Interviewer: The target is a site-specific DNA-methyltransferase (adenine-specific) from Anaerolineaceae, possibly just one domain of it.

Target sequence: MSPVINRNNYSNQRNSYLRFISTALISLQNGKIANDAFKDICVFIFLTLLEIQKSVRNTIQPWEKRGYWVKADQFRDEWKWVDPILNSIEKKIKSQDWKALSKDIETMKEICKDFPPYQRLQVKNPWEGSWKKWERMKKEAGS

Starting binder: EPIYAEYFRIGHYWDRELGRTIYYPVAAFEDKGKIISLLIRISEEKFEKLKKRFPNAEEGKDPRKITKEEFLSLA

Folding the sequences together gives this model.
Amino acid sequence: MSPVINRNNYSNQRNSYLRFISTALISLQNGKIANDAFKDICVFIFLTLLEIQKSVRNTIQPWEKRGYWVKADQFRDEWKWVDPILNSIEKKIKSQDWKALSKDIETMKEICKDFPPYQRLQVKNPWEGSWKKWERMKKEAGS
Amino acid sequence: EPIYAEYFRIGHYWDRELGRTIYYPVAAFEDKGKIISLLIRISEEKFEKLKKRFPNAEEGKDPRKITKEEFLSLA
């Protein structure tokens, strides 16, 4: 028997992504953070917001294919908040203006206030290496 | 006789791949007992002009109702 609906549960994906961001944000609160760890967390938040955008697009695409434009529009509008903060964070990572990111971090804390951090993760500090990953992505786009 | 929109909103979002804002008015019209929705992508110039004619349409709350003919002319 096939499942009734299997949409890859993009809603659960987005919830998990916000909880991962919340976990990273709590990591910033737990005392002294090395400068490299701060960069990793900021880039992790950026990369995770990109995944949220992709997840939103994947949810909307089947509706658009069926001509459900109103439904697609309303859902896209619900997640439109991602755009300005994603762009703000990207600009500051590109210019390496790490101090200016504190405003974006505060905005993310407010957004994520209802998304409890994970208490146990299979991967410790999933943000580790995010800065290097971003640099690799930038080099592939530039070459 | 004009056909008026049951729903009309001027949507927009930032497209990272194109590096620009996409403007997409969306409307729903009754057609022979069915509700059919339509979306047209427009330029920023057309968006500013449309916003002047329907100042509350970004929220989907403009008391003016766009006609189907007007909406399709945006294409």

Designer: All structures and outcomes here are model predictions, so experiments might show something different.

Interviewer: Does S37E+L39A favour binding or disfavour it?

Designer: It strongly disfavours predicted binding. In the starting binder, Ser37 hydrogen-bonds to the backbone of target Gly67 and Trp69, and both it and Leu39 rest against Trp69. The variant has no reliable pose. Glutamate may be too long, and cannot donate a hydrogen bond as serine does, while alanine offers the ring less surface.

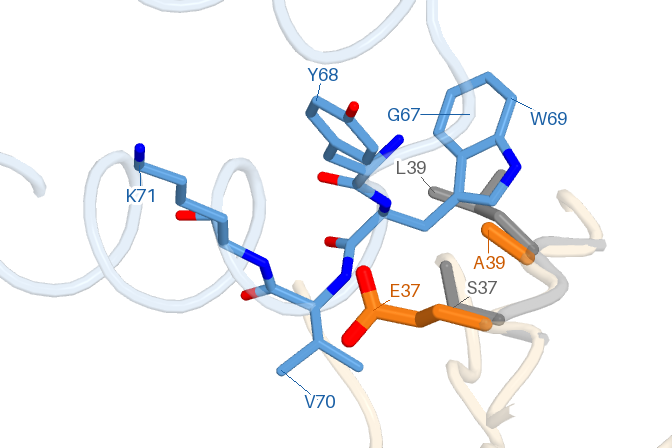
S37E+L39A overlaid on the earlier pose, with old side chains gray, new ones orange, and target residues including Gly67 and Trp69 blue. Here and below, any dashes link polar atoms that lie close in one sampled model; the text follows the consensus of the predictions, so the two can differ.

Interviewer: Does Y7W+G11E+L38V make it a weaker binder?

Designer: Yes, much weaker in the prediction, with no convincing placement. The binder loses Tyr7, which lies against target Val70 and hydrogen-bonds to Asp73. Replacing Gly11 also puts a negative charge near that aspartate. Either could hurt, whereas binder Leu38 only grazes target Trp69.

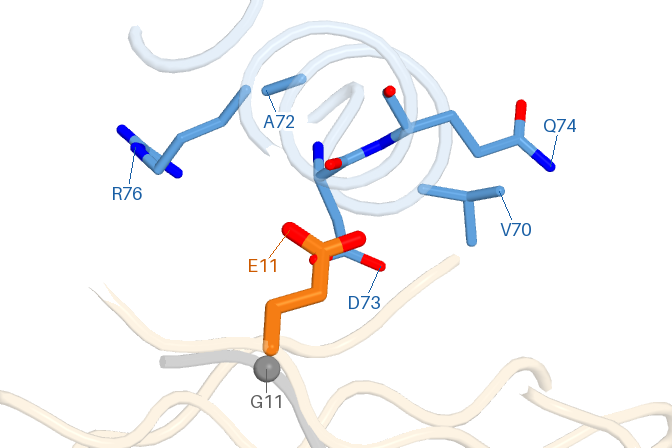
G11E overlaid on the earlier pose, near target Val70, Asp73 and Arg76.

Interviewer: Is the P25V+A75Q version better than the best design so far?

Designer: Yes, it is predicted to bind better, and both mutations carry forward. Neither position, in the binder's second strand and at its tail, keeps contact with the target. Elsewhere, binder Arg16 gains packing against target Gln53, while binder Tyr24 loses it against Arg76. Valine suits a strand better than proline, but the contacts don't explain the gain.

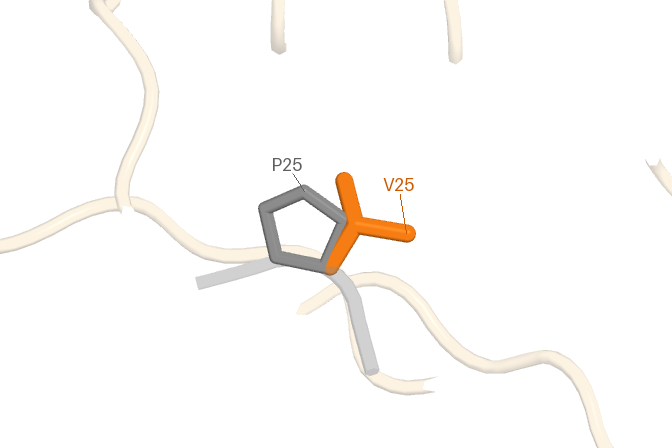
P25V, with no target residue close enough to draw.

Interviewer: Does Y24W+A28L+L38R improve binding?

Designer: No, modelled binding gets far worse. Binder Trp24 still lies against target Asp73 but lacks the tyrosine's hydrogen bond. Leu28 now reaches target Val70, and Arg38 merely brushes Trp69. On the first strand, binder Tyr13 loses its packing with target Arg76, and binder Trp14 its hold on Asp83. The bulkier residues may shift how the sheet sits.

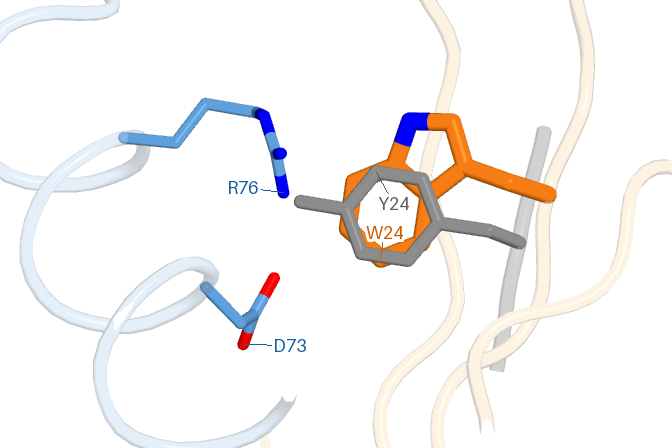
Y24W beside target Asp73 and Arg76.

Interviewer: Does Y24H+L38I+L39N help binding or hinder it?

Designer: Neither, the prediction suggests, so the best design so far stands. Binder His24 hardly reaches target Asp73, Ile38 stays peripheral, and Asn39 meets Trp69 as leucine did. Binder Trp14 loses its backbone hydrogen bond to target Asp83, and Arg16 its contact with Gln53. The Tyr24 hydrogen bond looks dispensable, so its loss alone probably doesn't explain the previous variant.

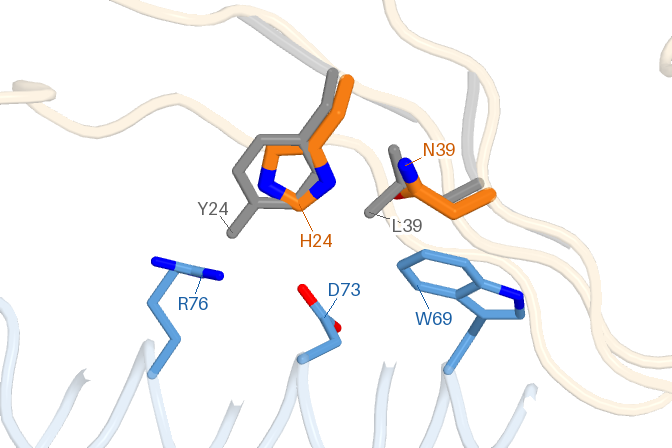
Y24H+L39N with target Trp69, Asp73 and Arg76.

Interviewer: Does W14Y+S37L weaken binding?

Designer: Yes, predicted binding falls sharply, and the pose becomes uncertain. Binder Trp14 had covered target Asp83 and Asn87. Tyrosine keeps an aromatic ring there, but leucine at 37 has no hydroxyl to offer the target backbone, making it the likelier cause.

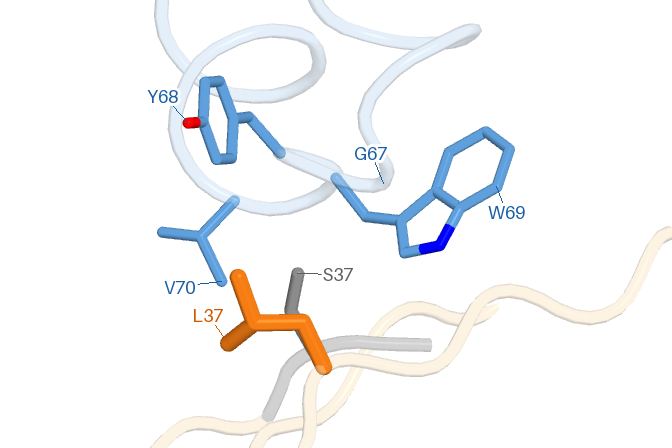
S37L beside target Gly67, Tyr68, Trp69 and Val70.

Interviewer: Is W14A+R16Y+S37V a better binder than the best design so far?

Designer: No, it is expected to be far poorer, with no dependable pose. Binder Arg16 reaches from a loop to lie along target Leu50, Gln53 and Leu86 and form a salt bridge with Glu90. Tyrosine cannot supply that charge. The ring at binder position 14 and the hydroxyl at 37 also go, so blame can't be assigned.

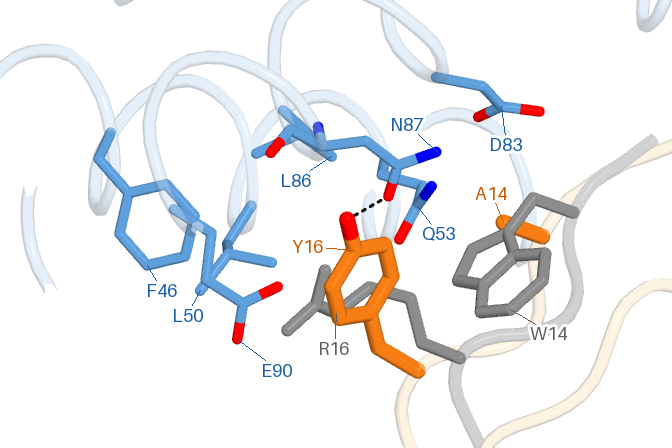
R16Y+W14A among target Leu50, Asp83, Leu86, Asn87 and Glu90.

Interviewer: Does S37M+L38I improve binding?

Designer: No, it makes predicted binding much worse, and the binder finds no clear position. L38I was tolerated earlier, which points to methionine. It probably crowds target Gly67 and Trp69, and cannot replace serine's hydrogen bonds.

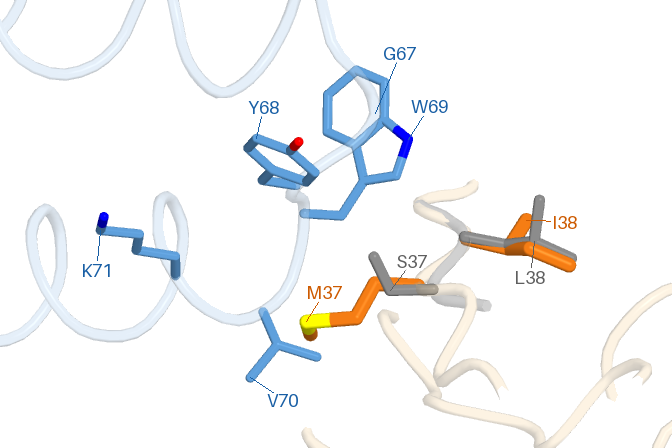
S37M+L38I overlaid on the earlier pose, near target Gly67 and Trp69.

Interviewer: Does W14Y+L39A+Q75L favour binding or disfavour it?

Designer: Neither, it seems: the prediction is about level, and nothing is kept. Binder Tyr14 only skims target Asp83, Ala39 still contacts Trp69, and Leu75 makes no lasting contact. Since W14Y and L39A are tolerated here, their earlier failures probably came from the accompanying Ser37 mutations.

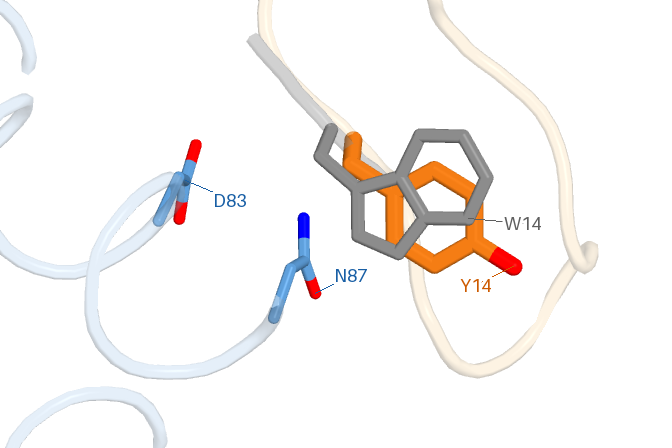
W14Y beside target Asp83 and Asn87.

Interviewer: Does V26R+S37A+L38M make the binder weaker?

Designer: Yes, far weaker as modelled, without a trustworthy pose. Binder Val26, on the second strand, nestles against target Trp69, Val70 and Asp73, where arginine may not fit. Alanine at 37 is small enough but lacks the hydroxyl. Either could outweigh a change at the marginal position 38.

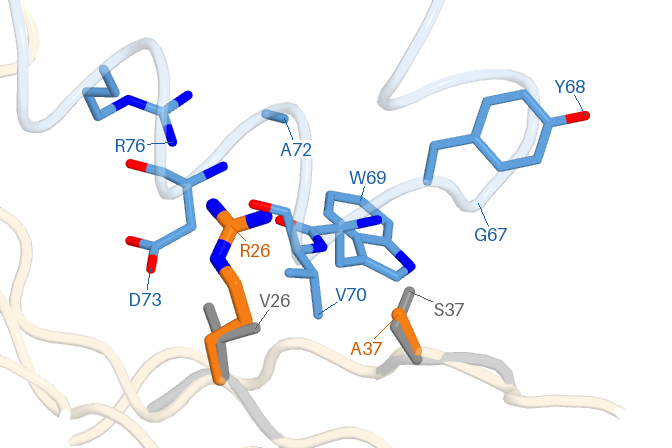
V26R+S37A overlaid on the earlier pose, near target Gly67, Trp69, Val70 and Asp73.

Interviewer: Does R9H+V26H+L38W beat the best design so far?

Designer: No, it is predicted to be much poorer, and its placement is unresolved. Binder Arg9 forms salt bridges with target Asp73 and Asp77, which a shorter, mostly neutral histidine is unlikely to keep. The new rings at binder positions 26 and 38 may also crowd target Trp69.

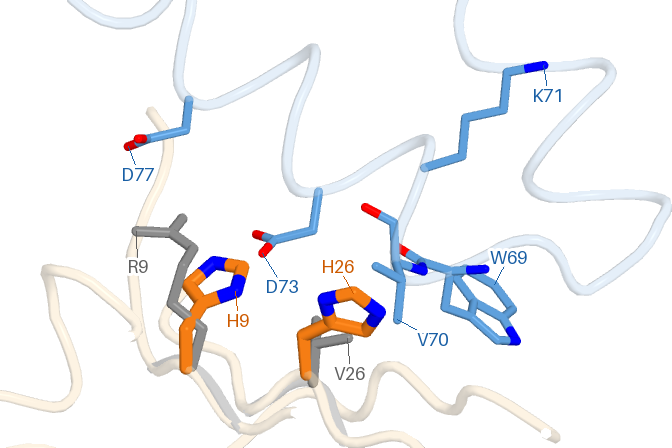
V26H+R9H overlaid on the earlier pose, near target Trp69, Val70, Asp73 and Asp77.

Interviewer: Does R9E+L39Y improve binding?

Designer: No, computed binding is far worse, with no settled pose. Glutamate at binder position 9 would face target Asp73 and Asp77, plausibly turning attraction into repulsion. Position 39 has accepted smaller residues, but tyrosine might be too large beside target Trp69.

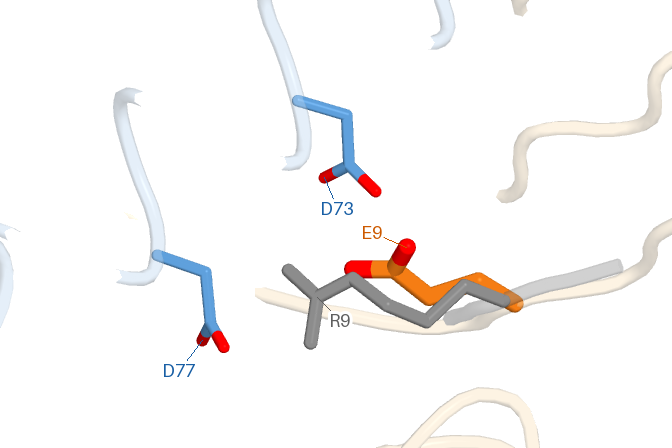
R9E overlaid on the earlier pose, near target Asp73 and Asp77.

Interviewer: Does E6Q+W14Y+E59K work for binding or against it?

Designer: For it, according to the prediction, and this becomes the best design so far. Binder Tyr14 retains tryptophan's backbone hydrogen bond to target Asp83 and its packing on Asp83 and Asn87. Positions 6 and 59 have no stable target contact before or after. Making the binder less negative might suit this acidic patch, but no new contact explains the improvement.

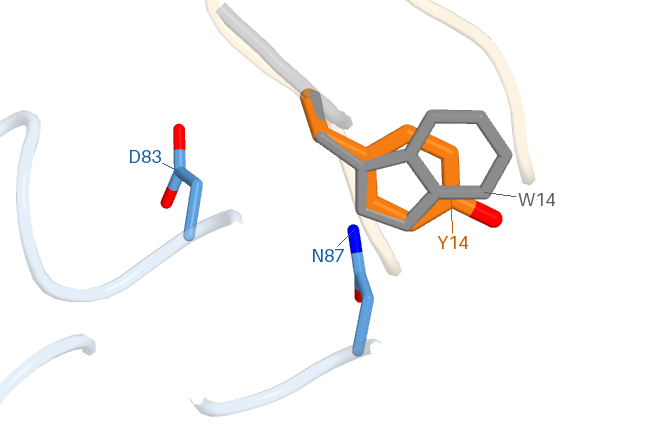
W14Y with target Asp83 and Asn87.

Interviewer: Does G11R+R64K+L74F make it a weaker binder?

Designer: No, a stronger one in the prediction, and all three mutations stay. Where glycine made no steady contact, binder Arg11 lies against target Asp73 and Asp77 and forms salt bridges with both. Binder Arg9 gives up its packing there and its bridge to Asp73, while Tyr24 gains a hydrogen bond to target Arg76. Binder Lys64 and Phe74 stay off the interface. Arg11 is the likeliest contributor, though it isn't tested alone.

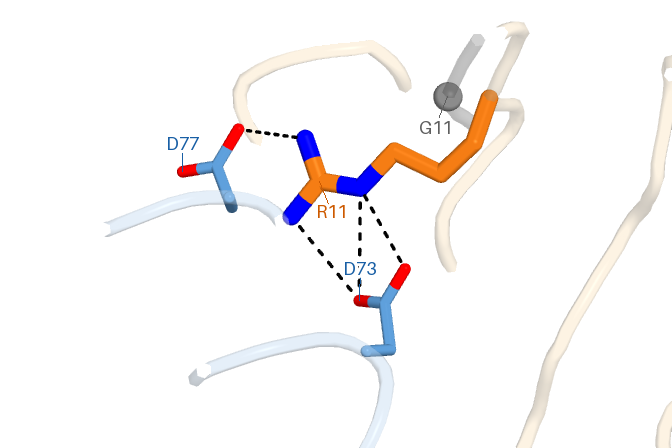
G11R beside target Asp73 and Asp77.

Interviewer: Is the Y7F+A27E version better than the best design so far?

Designer: No, its predicted binding is far poorer, and no credible pose emerges. Binder Tyr7 rests on target Val70 and Gln74, and phenylalanine lacks its hydroxyl for bonding to Asp73. Replacing binder Ala27 also brings a charge near the hydrophobic target Val70. Both are plausible causes.

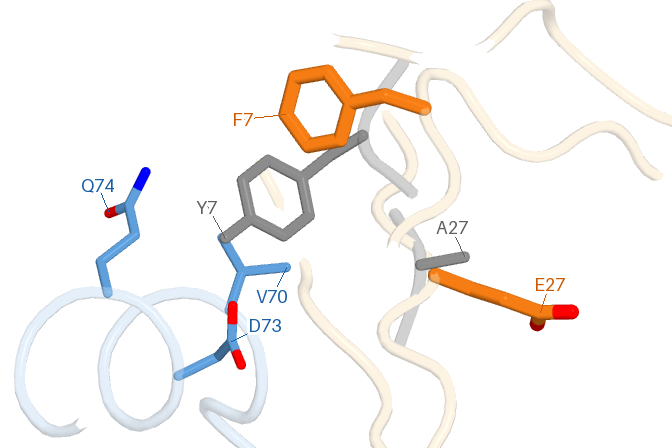
Y7F+A27E overlaid on the earlier pose, near target Val70, Asp73 and Gln74.

Interviewer: Does Y13E+R16S+S37W improve binding?

Designer: No, modelled binding drops steeply, leaving the pose in doubt. The binder gives up the Tyr13 ring against target Arg76. Serine at 16 is too short to replace arginine's links to target Asn87 and Glu90, and tryptophan probably overfills the space at 37.

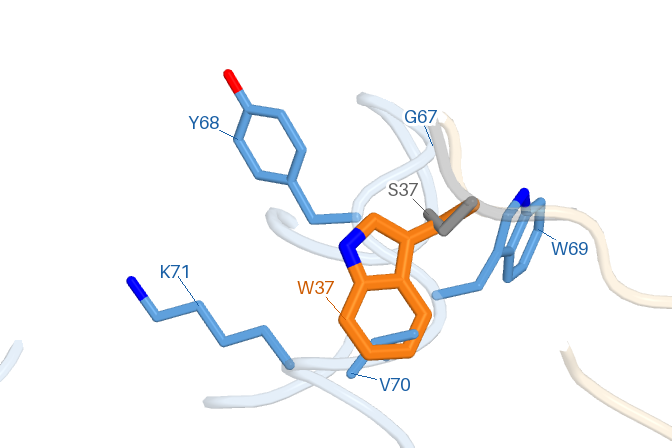
S37W overlaid on the earlier pose, near target Gly67, Trp69 and Val70.

Interviewer: Does H12K+R16N+S37F favour binding or disfavour it?

Designer: It heavily disfavours predicted binding, again without a reliable pose. Binder His12 only brushes target Lys80, but lysine would bring like charges together. Asparagine at 16 cannot form the salt bridge to target Glu90, and phenylalanine at 37 trades the hydroxyl for bulk. Their effects can't be separated.

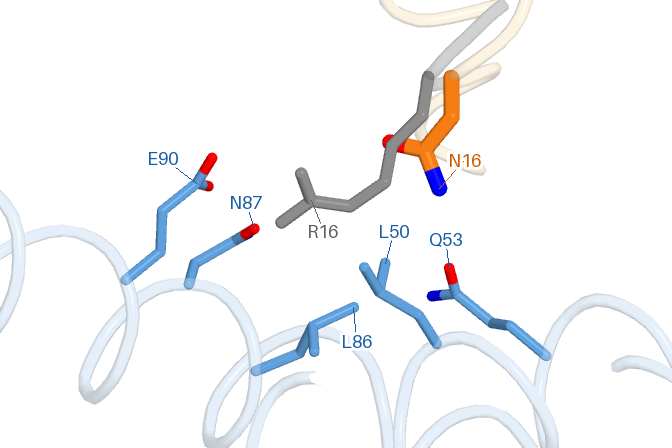
R16N overlaid on the earlier pose, near target Leu50, Leu86, Asn87 and Glu90.

Interviewer: Which design comes out best overall?

Designer: The one carrying E6Q+G11R+W14Y+P25V+E59K+R64K+L74F+A75Q. It is predicted to bind far better than the start, with a confidently modelled interface.

Final binder: EPIYAQYFRIRHYYDRELGRTIYYVVAAFEDKGKIISLLIRISEEKFEKLKKRFPNAEKGKDPKKITKEEFLSFQ

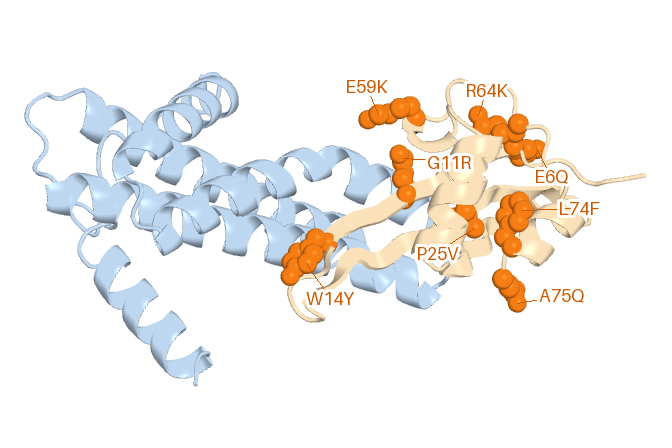
The whole final complex, with the target pale blue, the binder pale orange and side chains that differ from the start as orange spheres.

Interviewer: What does this target want from a binder?

Designer: The predictions favour a sheet laid across the target's helical surface. Around target Gly67, Trp69 and Val70, they favour a small hydrogen-bonding serine at binder position 37 and a compact hydrophobic valine at 26. Every variant replacing Ser37 fares badly, although each carries other mutations too. Binder position 39 is more forgiving, accepting leucine, alanine or asparagine.

Target Asp73 and Asp77 suit positive charge and hydrogen-bond donors, supplied by binder Arg11 and Tyr7, with the more replaceable Tyr24 alongside. Binder Tyr13 provides a ring against target Arg76, and Arg16 a long, positive side chain that spans target Leu50 and Leu86 and pairs with Glu90. Binder position 14 takes tyrosine or tryptophan, but is not a main contact in the final design.

The predictions argue against acidic residues at binder positions 9 and 11, bulk at 26 and 37, and losing the Tyr7 hydroxyl or the Arg16 charge, though each is inferred from combined mutations.